# Side-chain changes in a minibinder against a Streptomycetaceae polyketide cyclase family protein

A histidine on one of the target's strands marked the binding site, lying between a valine and a run of mostly charged residues. The target was a Streptomycetaceae protein of the polyketide cyclase / dehydrase and lipid transport family, and the binder was a 65-residue, three-helix minibinder. All structures and outcomes were computational predictions judged at the interface, not measurements.

Target sequence: MIDVVDYQATRTIDARPERVFAEASDPRTLDHWLPRGVHVESARLPEVTVSHGEPAERDRALMRTEDDRLRVEWGTRDSSEYAGWLQVAAGAAGSSEVTVHLTFRDPGHAPPGGQVEAALGQSLDRLADQVRQHGERPR

Starting binder: MTRGERYEEIARRLYEKWRRTGDPDDLGSLIILLGFYRAKASTGDPDFEISPSFEEFMRDYFSSN

Predicted structure:
Amino acid sequence: MIDVVDYQATRTIDARPERVFAEASDPRTLDHWLPRGVHVESARLPEVTVSHGEPAERDRALMRTEDDRLRVEWGTRDSSEYAGWLQVAAGAAGSSEVTVHLTFRDPGHAPPGGQVEAALGQSLDRLADQVRQHGERPR
Amino acid sequence: MTRGERYEEIARRLYEKWRRTGDPDDLGSLIILLGFYRAKASTGDPDFEISPSFEEFMRDYFSSN
């Protein structure tokens, strides 16, 4: 039996769920809200090529969207050692409630929970900023 | 140097950066890197064997906080 650790963060974003989901699931802007050390080099869904680190190492992630559920899932094809999802739900008065969830197997090597959740929250705060800014930018 | 050894070197640098800055983005970058590394290692690919010293490093630093 393999132990797992789950991390989660939730934010309310003042935009319609479809709009928030479009921003969160767009491979062209995905790395604008992800941690800044991660870059998206190309995407041909379900495969997304990311690079990270200096010197950069490249990886292929699997990213699947379920548009009718406003849900994005990511991980690798061959392993559940690292997996995550993002879900957008309707909130009050035309707002959205966005949850991001991350699963990390082998809790003996898992980072501290509070700091992981702070990192997830910071990414959601950047997503919220992106949604607001794109609605205000004409270009 | 194997690709696994590169991942371990990058991970150590990200960890040191995060310890220095306290910036959640640096931890987030490390988490994502570790997720990919562990996934590759779990496939049994010899290029991605997690070294014993790195296992100890991760256990010591994250467990003790």

Each round changed the best design so far, called the reference. Changed residues belong to the binder, and their contact partners to the target.

(1) I32->Y + F36->K was read as a probable large loss in affinity. On helix 2, I32 had rested against target P35 and V38, and F36 against V50, H52, D59, A61 and T76. The variant could not be placed reliably, and the effects of the two more polar side chains could not be separated.

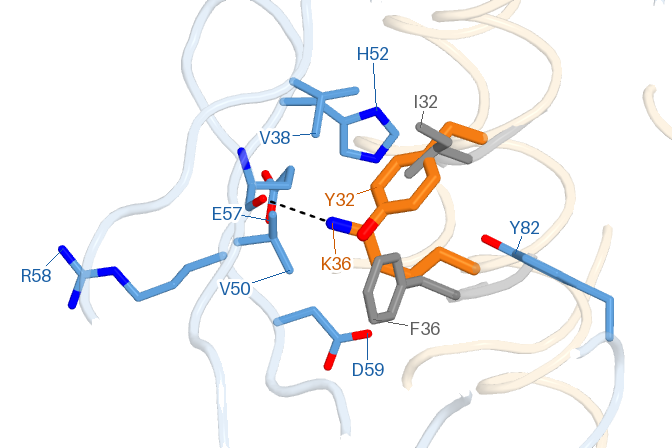
I32->Y + F36->K near target V38, V50, H52 and D59, with old side chains gray, new ones orange and target residues blue. Dashes in these pictures mark polar contacts in a single prediction; the description keeps to bonds found in a majority of the models.

(2) In the mutant I10->R + S42->T, predicted binding was preserved. On helix 1, I10 had touched target G53 and E57, whereas R10 formed a salt bridge with E57 and a hydrogen bond to the P55 backbone. On helix 2, T42 stayed against target E81 but lost the serine's hydrogen bond to S79. Gain and loss may have cancelled, and the reference stood.

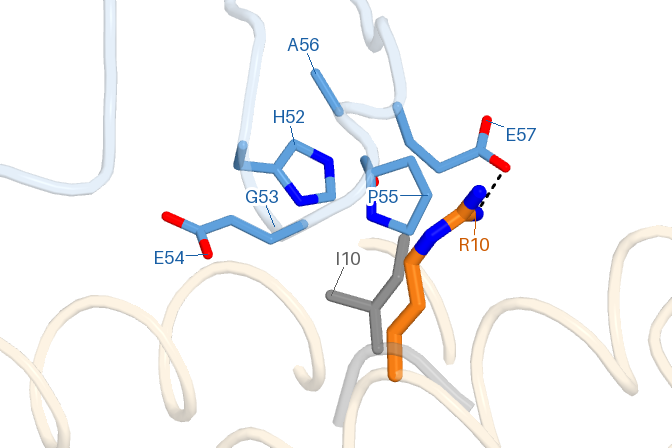
I10->R beside target G53, E54, P55 and E57.

(3) The predicted effect of R6->P + D23->W + R38->A + E55->Q was to weaken binding greatly. R6 had paired with target E57, D23 had hydrogen-bonded to Q122, and R38 had lain against E81 and F104, while E55 only grazed H109. No dependable complex emerged. Proline may have disturbed helix 1, although it was not tested alone.

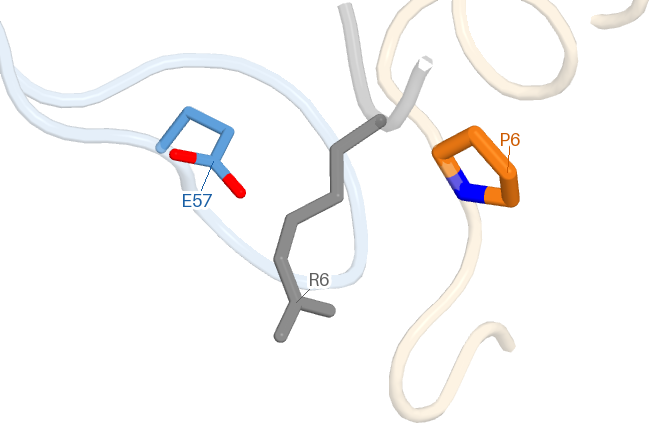
R6->P near target E57, with the variant laid onto the earlier design's pose.

(4) With L34->A + F36->L in place, the binder was predicted to underperform the reference. L34 had only brushed target F104, and alanine made no lasting contact. L36 kept target H52 and D59 but lost V50, A61 and T76, suggesting that leucine covered less of the strand surface than the flat ring.

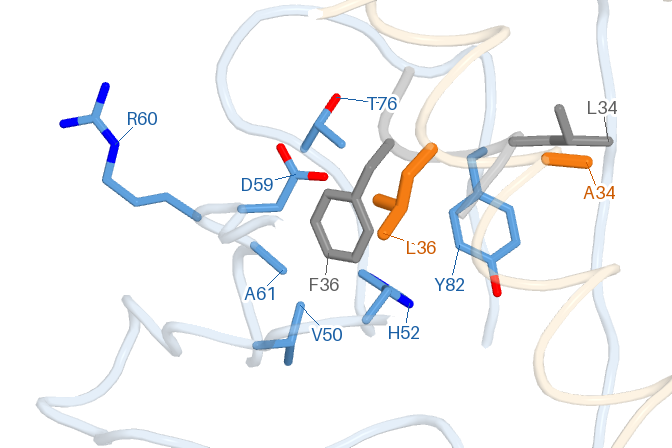
L34->A + F36->L with target V50, H52, D59, A61 and T76.

(5) I32->F + R38->L made the modelled binder neither tighter nor looser than the reference. F32 kept target V38 and exchanged P35 for V50 and H52, while L38 kept F104 and exchanged E81 for H109. Binder D25, L27 and I31 lost contacts, perhaps offsetting the new packing. Neither change was retained.

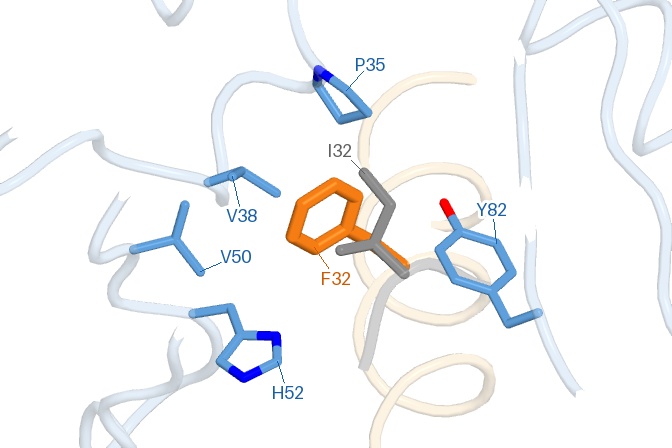
I32->F among target P35, V38, V50 and H52.

(6) The prediction for L34->W was probably no real difference in affinity. Where leucine had skimmed target F104, tryptophan lay against H109 and hydrogen-bonded to its backbone, while binder L27 lost target V116. The added contacts brought no evident benefit, and leucine stayed.

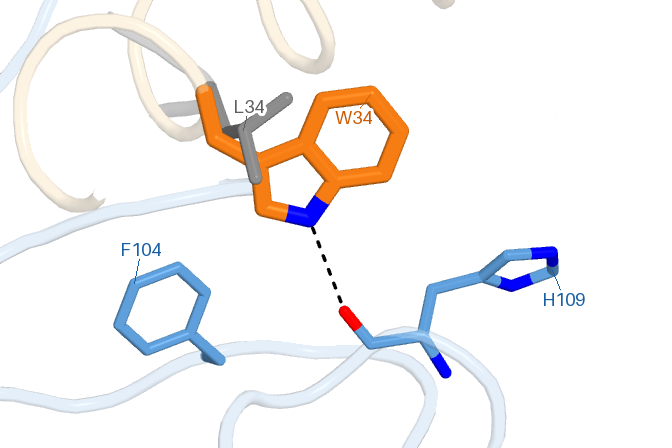
L34->W beside target F104 and H109.

(7) In the mutant P24->K + D25->H, predicted binding was sharply diminished. At the start of helix 2, P24 had sat against A118, A119 and Q122 of a target helix. D25 had formed salt bridges with target R36 and R126 and a hydrogen bond to Q122. The variant had no trustworthy placement, plausibly because it removed a negative charge and added a positive one near these arginines.

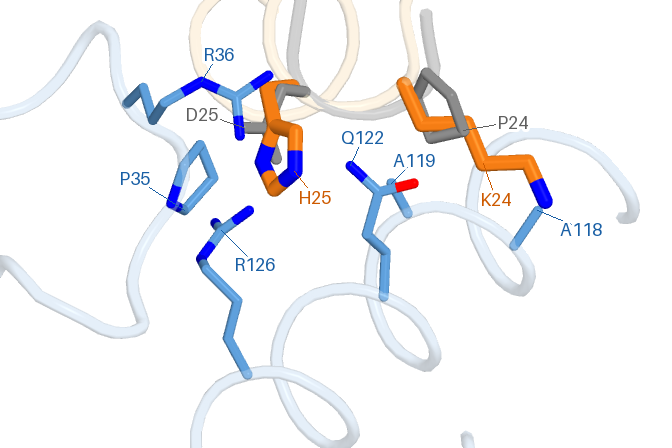
P24->K + D25->H near target R36, A119, Q122 and R126, laid onto the earlier design's pose.

(8) The computed effect of L27->R + F36->W was to weaken binding severely. L27 had contacted target Q115 and V116, and F36 had covered the strand surface around H52. The binding geometry became uncertain. A charge beside target V116 or an oversized ring at binder position 36 could each have been responsible.

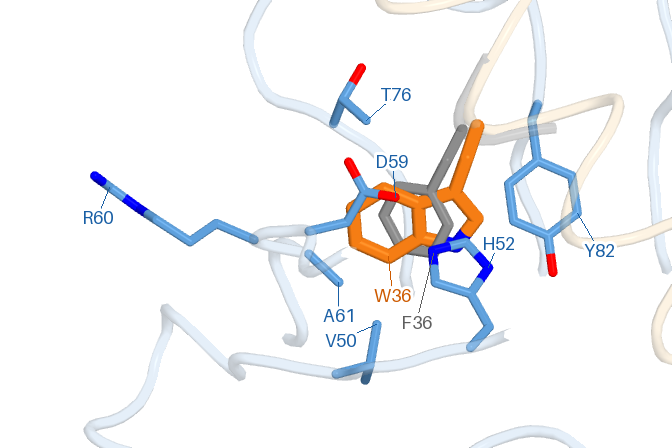
F36->W near target V50, H52, D59 and T76, laid onto the earlier design's pose.

(9) With R38->F in place, the binder was predicted to outperform the reference. On helix 2, arginine had lain against target E81 and F104; phenylalanine kept F104 and reached P107. An aromatic ring probably suited these nonpolar partners better than a flexible, charged chain. Binder F36 also gained target Y82, although binder S42 lost its hydrogen bond to S79. This variant became the reference.

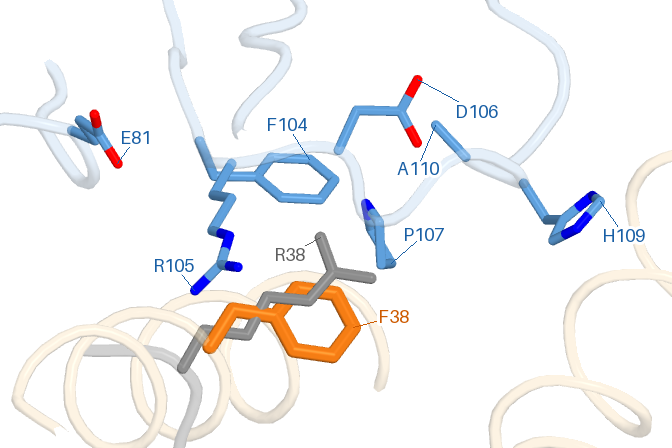
R38->F with target E81, F104 and P107.

(10) Y7->F + D25->A was read as a probable steep loss in predicted affinity. The changes removed the helix 1 hydroxyl that had bonded to target D59 and the carboxylate that had paired with R36 and R126. No reliable arrangement was found, and either polar loss could have contributed.

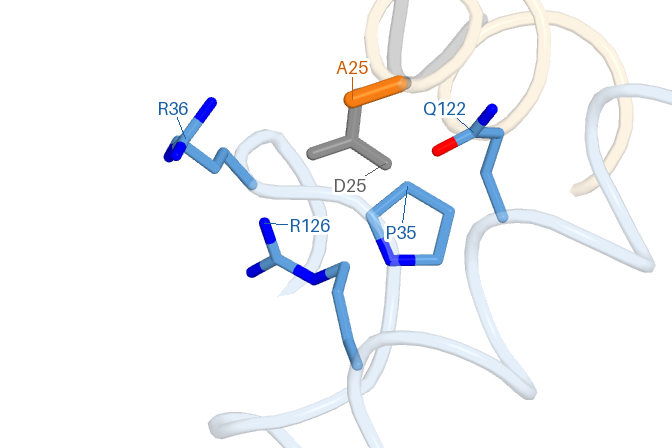
D25->A near target P35, R36, Q122 and R126.

(11) R3->V + S29->F + I32->L + R59->Q gave a predicted looser binder than the reference. V3 lost the salt bridge to target E57, and L32 kept V38 but lost P35. F29 gave up a hydrogen bond to the target G37 backbone while spreading onto V38 and H52, and Q59 still met H109. Binder F36 lost target H52 and Y82, possibly through crowding by the new ring.

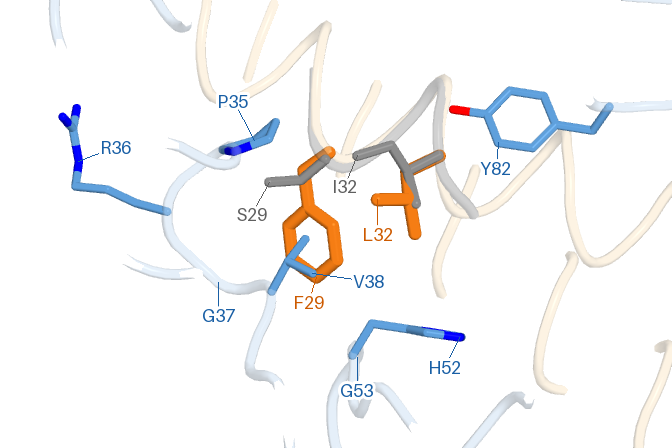
S29->F + I32->L with target P35, G37, V38 and H52.

(12) In the mutant G28->A + I32->T, computed binding was diminished. A28 settled against target P35, which glycine had scarcely reached, but T32 lost P35 and kept only V38. Binder D25 also lost its hydrogen bond to target Q122. The smaller, polar threonine may have suited this nonpolar patch poorly, or the added methyl may have shifted helix 2.

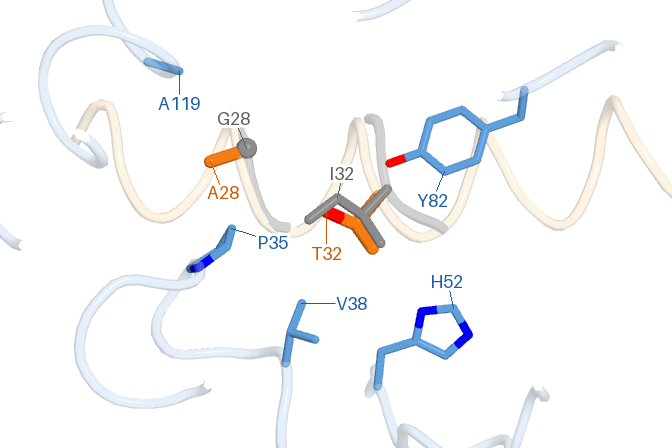
G28->A + I32->T near target P35, V38 and A119.

(13) The predicted effect of L33->H + G35->S was to strengthen binding. In the middle of helix 2, H33 kept leucine's packing against target H52 and added a hydrogen bond to it. S35, like glycine, only grazed target Y82 and F104, and now T76 as well. Binder Y7 gained target H52, while binder D23 and D25 lost their bonds to Q122. The histidine pairing was a plausible but unisolated cause, and both changes were carried forward.

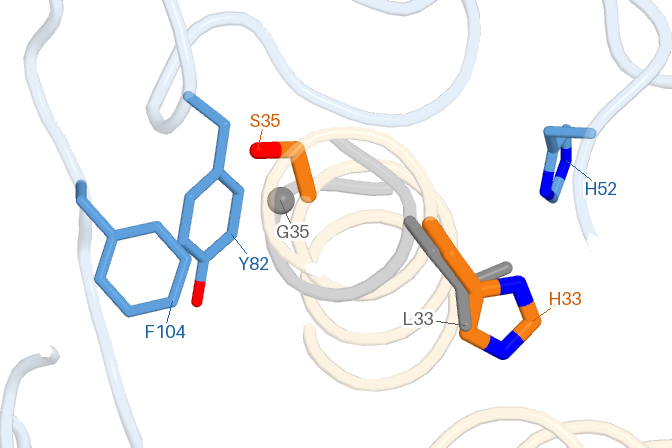
L33->H + G35->S with target H52, Y82 and F104.

(14) With F36->N + M58->K in place, the binder was expected to underperform the reference. N36 held target H52 and D59 but, like leucine earlier, lost V50, A61 and T76. Position 58 on helix 3 remained at the fringe near target H109, so the missing ring was the likelier explanation.

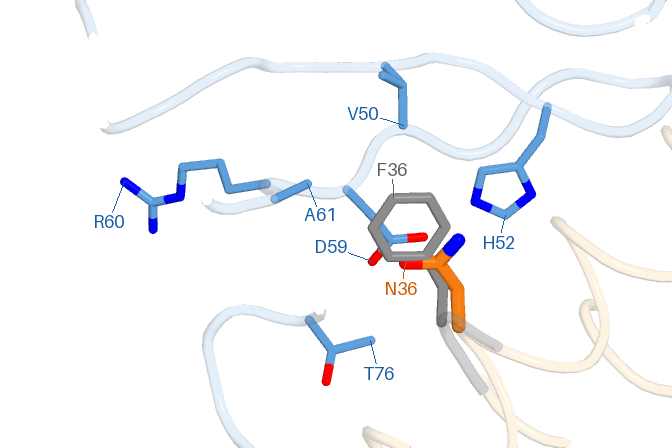
F36->N with target V50, H52, D59, A61 and T76.

(15) R13->I + D25->I + I32->W + R59->A made the modelled binder far looser than the reference. I25 still touched target R36 but could not form the salt bridges to R36 and R126. W32 kept target P35 and V38 and added target L34 and W74, while binder positions 13 and 59 had little contact before or after. The extra packing apparently could not replace the charge pairing, though tryptophan's bulk may itself have hurt.

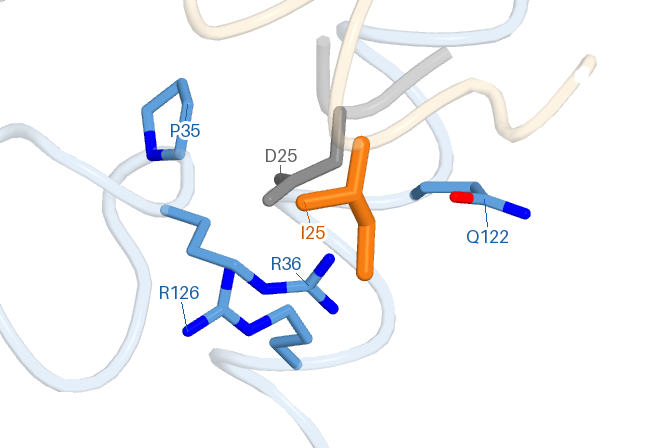
D25->I near target P35, R36, Q122 and R126.

(16) The prediction for E55->L was probably no real difference in affinity. This helix 3 glutamate had no persistent partner, and leucine merely brushed target H109, consistent with a peripheral position. The change was not kept.

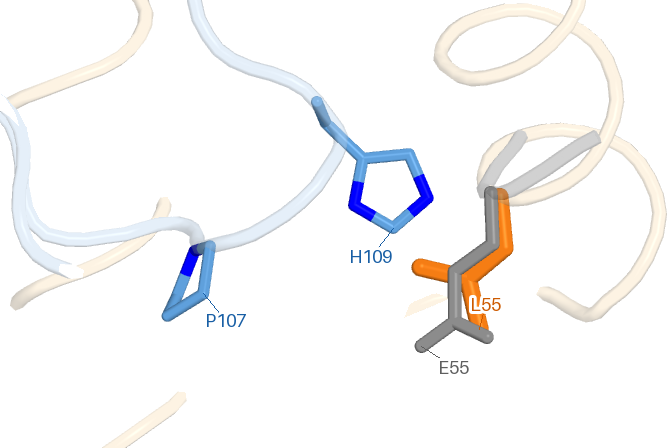
E55->L near target P107 and H109.

(17) In the mutant F48->S, predicted binding was preserved. Neither side chain at this loop position engaged the target consistently, which probably explained the tolerance. The reference was unchanged.

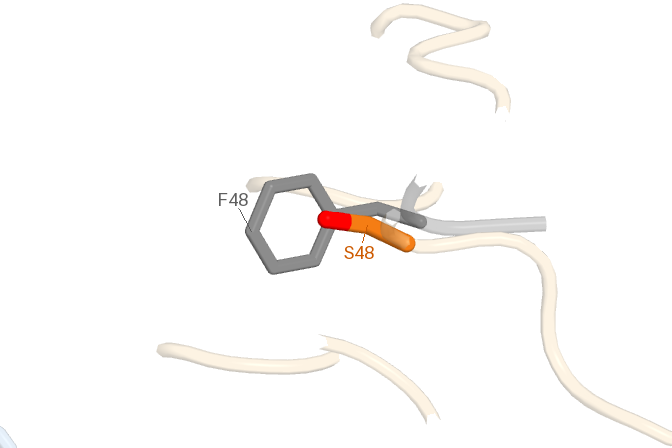
F48->S, with no target residue close enough to be drawn.

(18) The computed effect of S29->L + I31->V + D60->E + Y61->K was to strengthen binding. S29 had only skimmed the target loop from P35 to V38, whereas L29 packed against G37 and H52. V31 kept target P111 but lost F104 and V116, and binder positions 60 and 61 remained without steady partners. Binder D23 and D25 regained their hydrogen bonds to target Q122. Leucine may have filled a gap, but no change was isolated, and all four entered the reference.

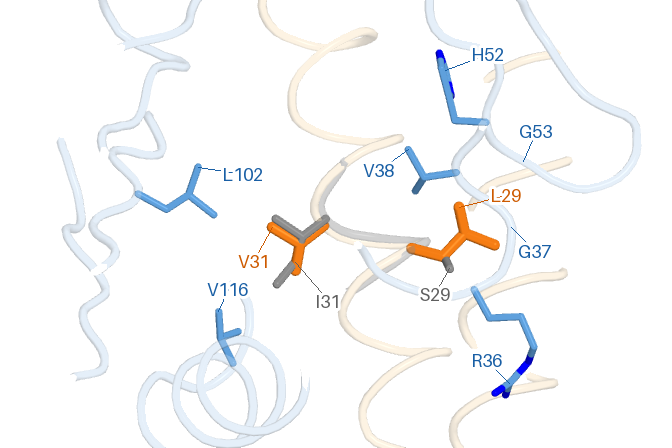
S29->L + I31->V with target G37, V38, H52 and V116.

(19) With F36->M + R59->E in place, the binder was predicted to underperform the reference. M36 retained target H52 and D59 but lost V50, A61 and T76, while position 59 stayed in marginal contact with H109. A flexible nonpolar chain seemed no substitute for the ring, and neither change was kept.

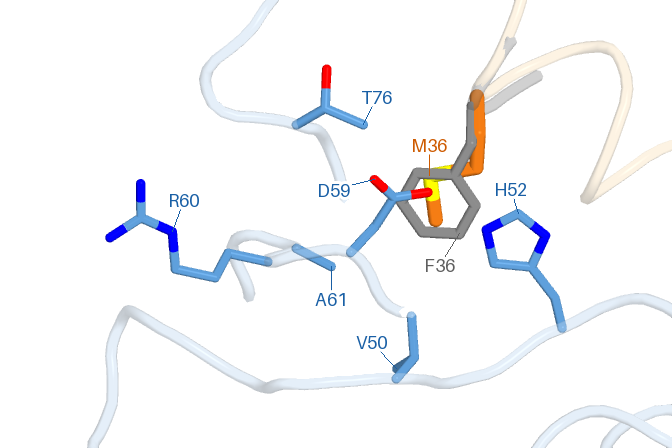
F36->M with target V50, H52, D59, A61 and T76.

The best design was that of round 18, predicted to bind far better than the start. It carried S29->L + I31->V + L33->H + G35->S + R38->F + D60->E + Y61->K.

Final binder: MTRGERYEEIARRLYEKWRRTGDPDDLGLLVIHLSFYFAKASTGDPDFEISPSFEEFMREKFSSN

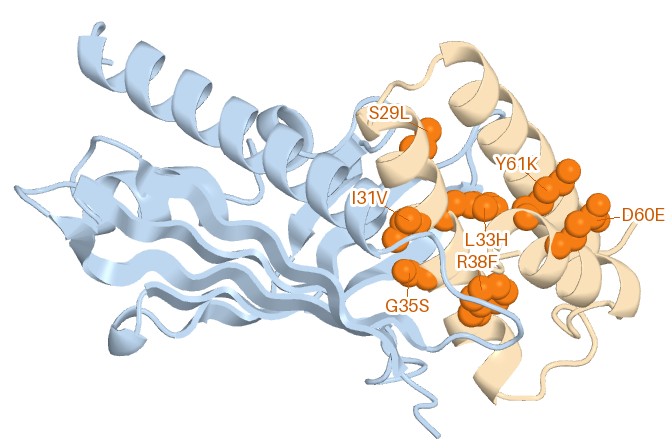
The final complex, with the target pale blue, the binder pale orange and side chains that differ from the start as orange spheres.

The predictions favored an interface carried by helix 2, with phenylalanine at position 36 spanning target V50, H52, D59, A61 and T76, and aspartate at 25 pairing with target R36 and R126. Every variant that replaced either fared worse, although always alongside other changes. Phenylalanine at 38, against target F104 and P107, was the only gain traced to a single change. Histidine at 33 and leucine at 29, both beside target H52, were favored within combinations. Isoleucine at 32 suited target P35 and V38, and only phenylalanine replaced it in a variant that held level.

In support, binder P24 and L27 lay against the target helix, R3, R6, Y7 and K40 met the acidic target residues E57 and D59, and F62 covered the target loop from H109 to P112. The predictions argued against removing the negative charge at binder position 25, placing a smaller, polar or bulkier residue at 36, or putting a polar one at 32. Added bulk at 34 and changes at the peripheral positions 48 and 55 offered no predicted advantage.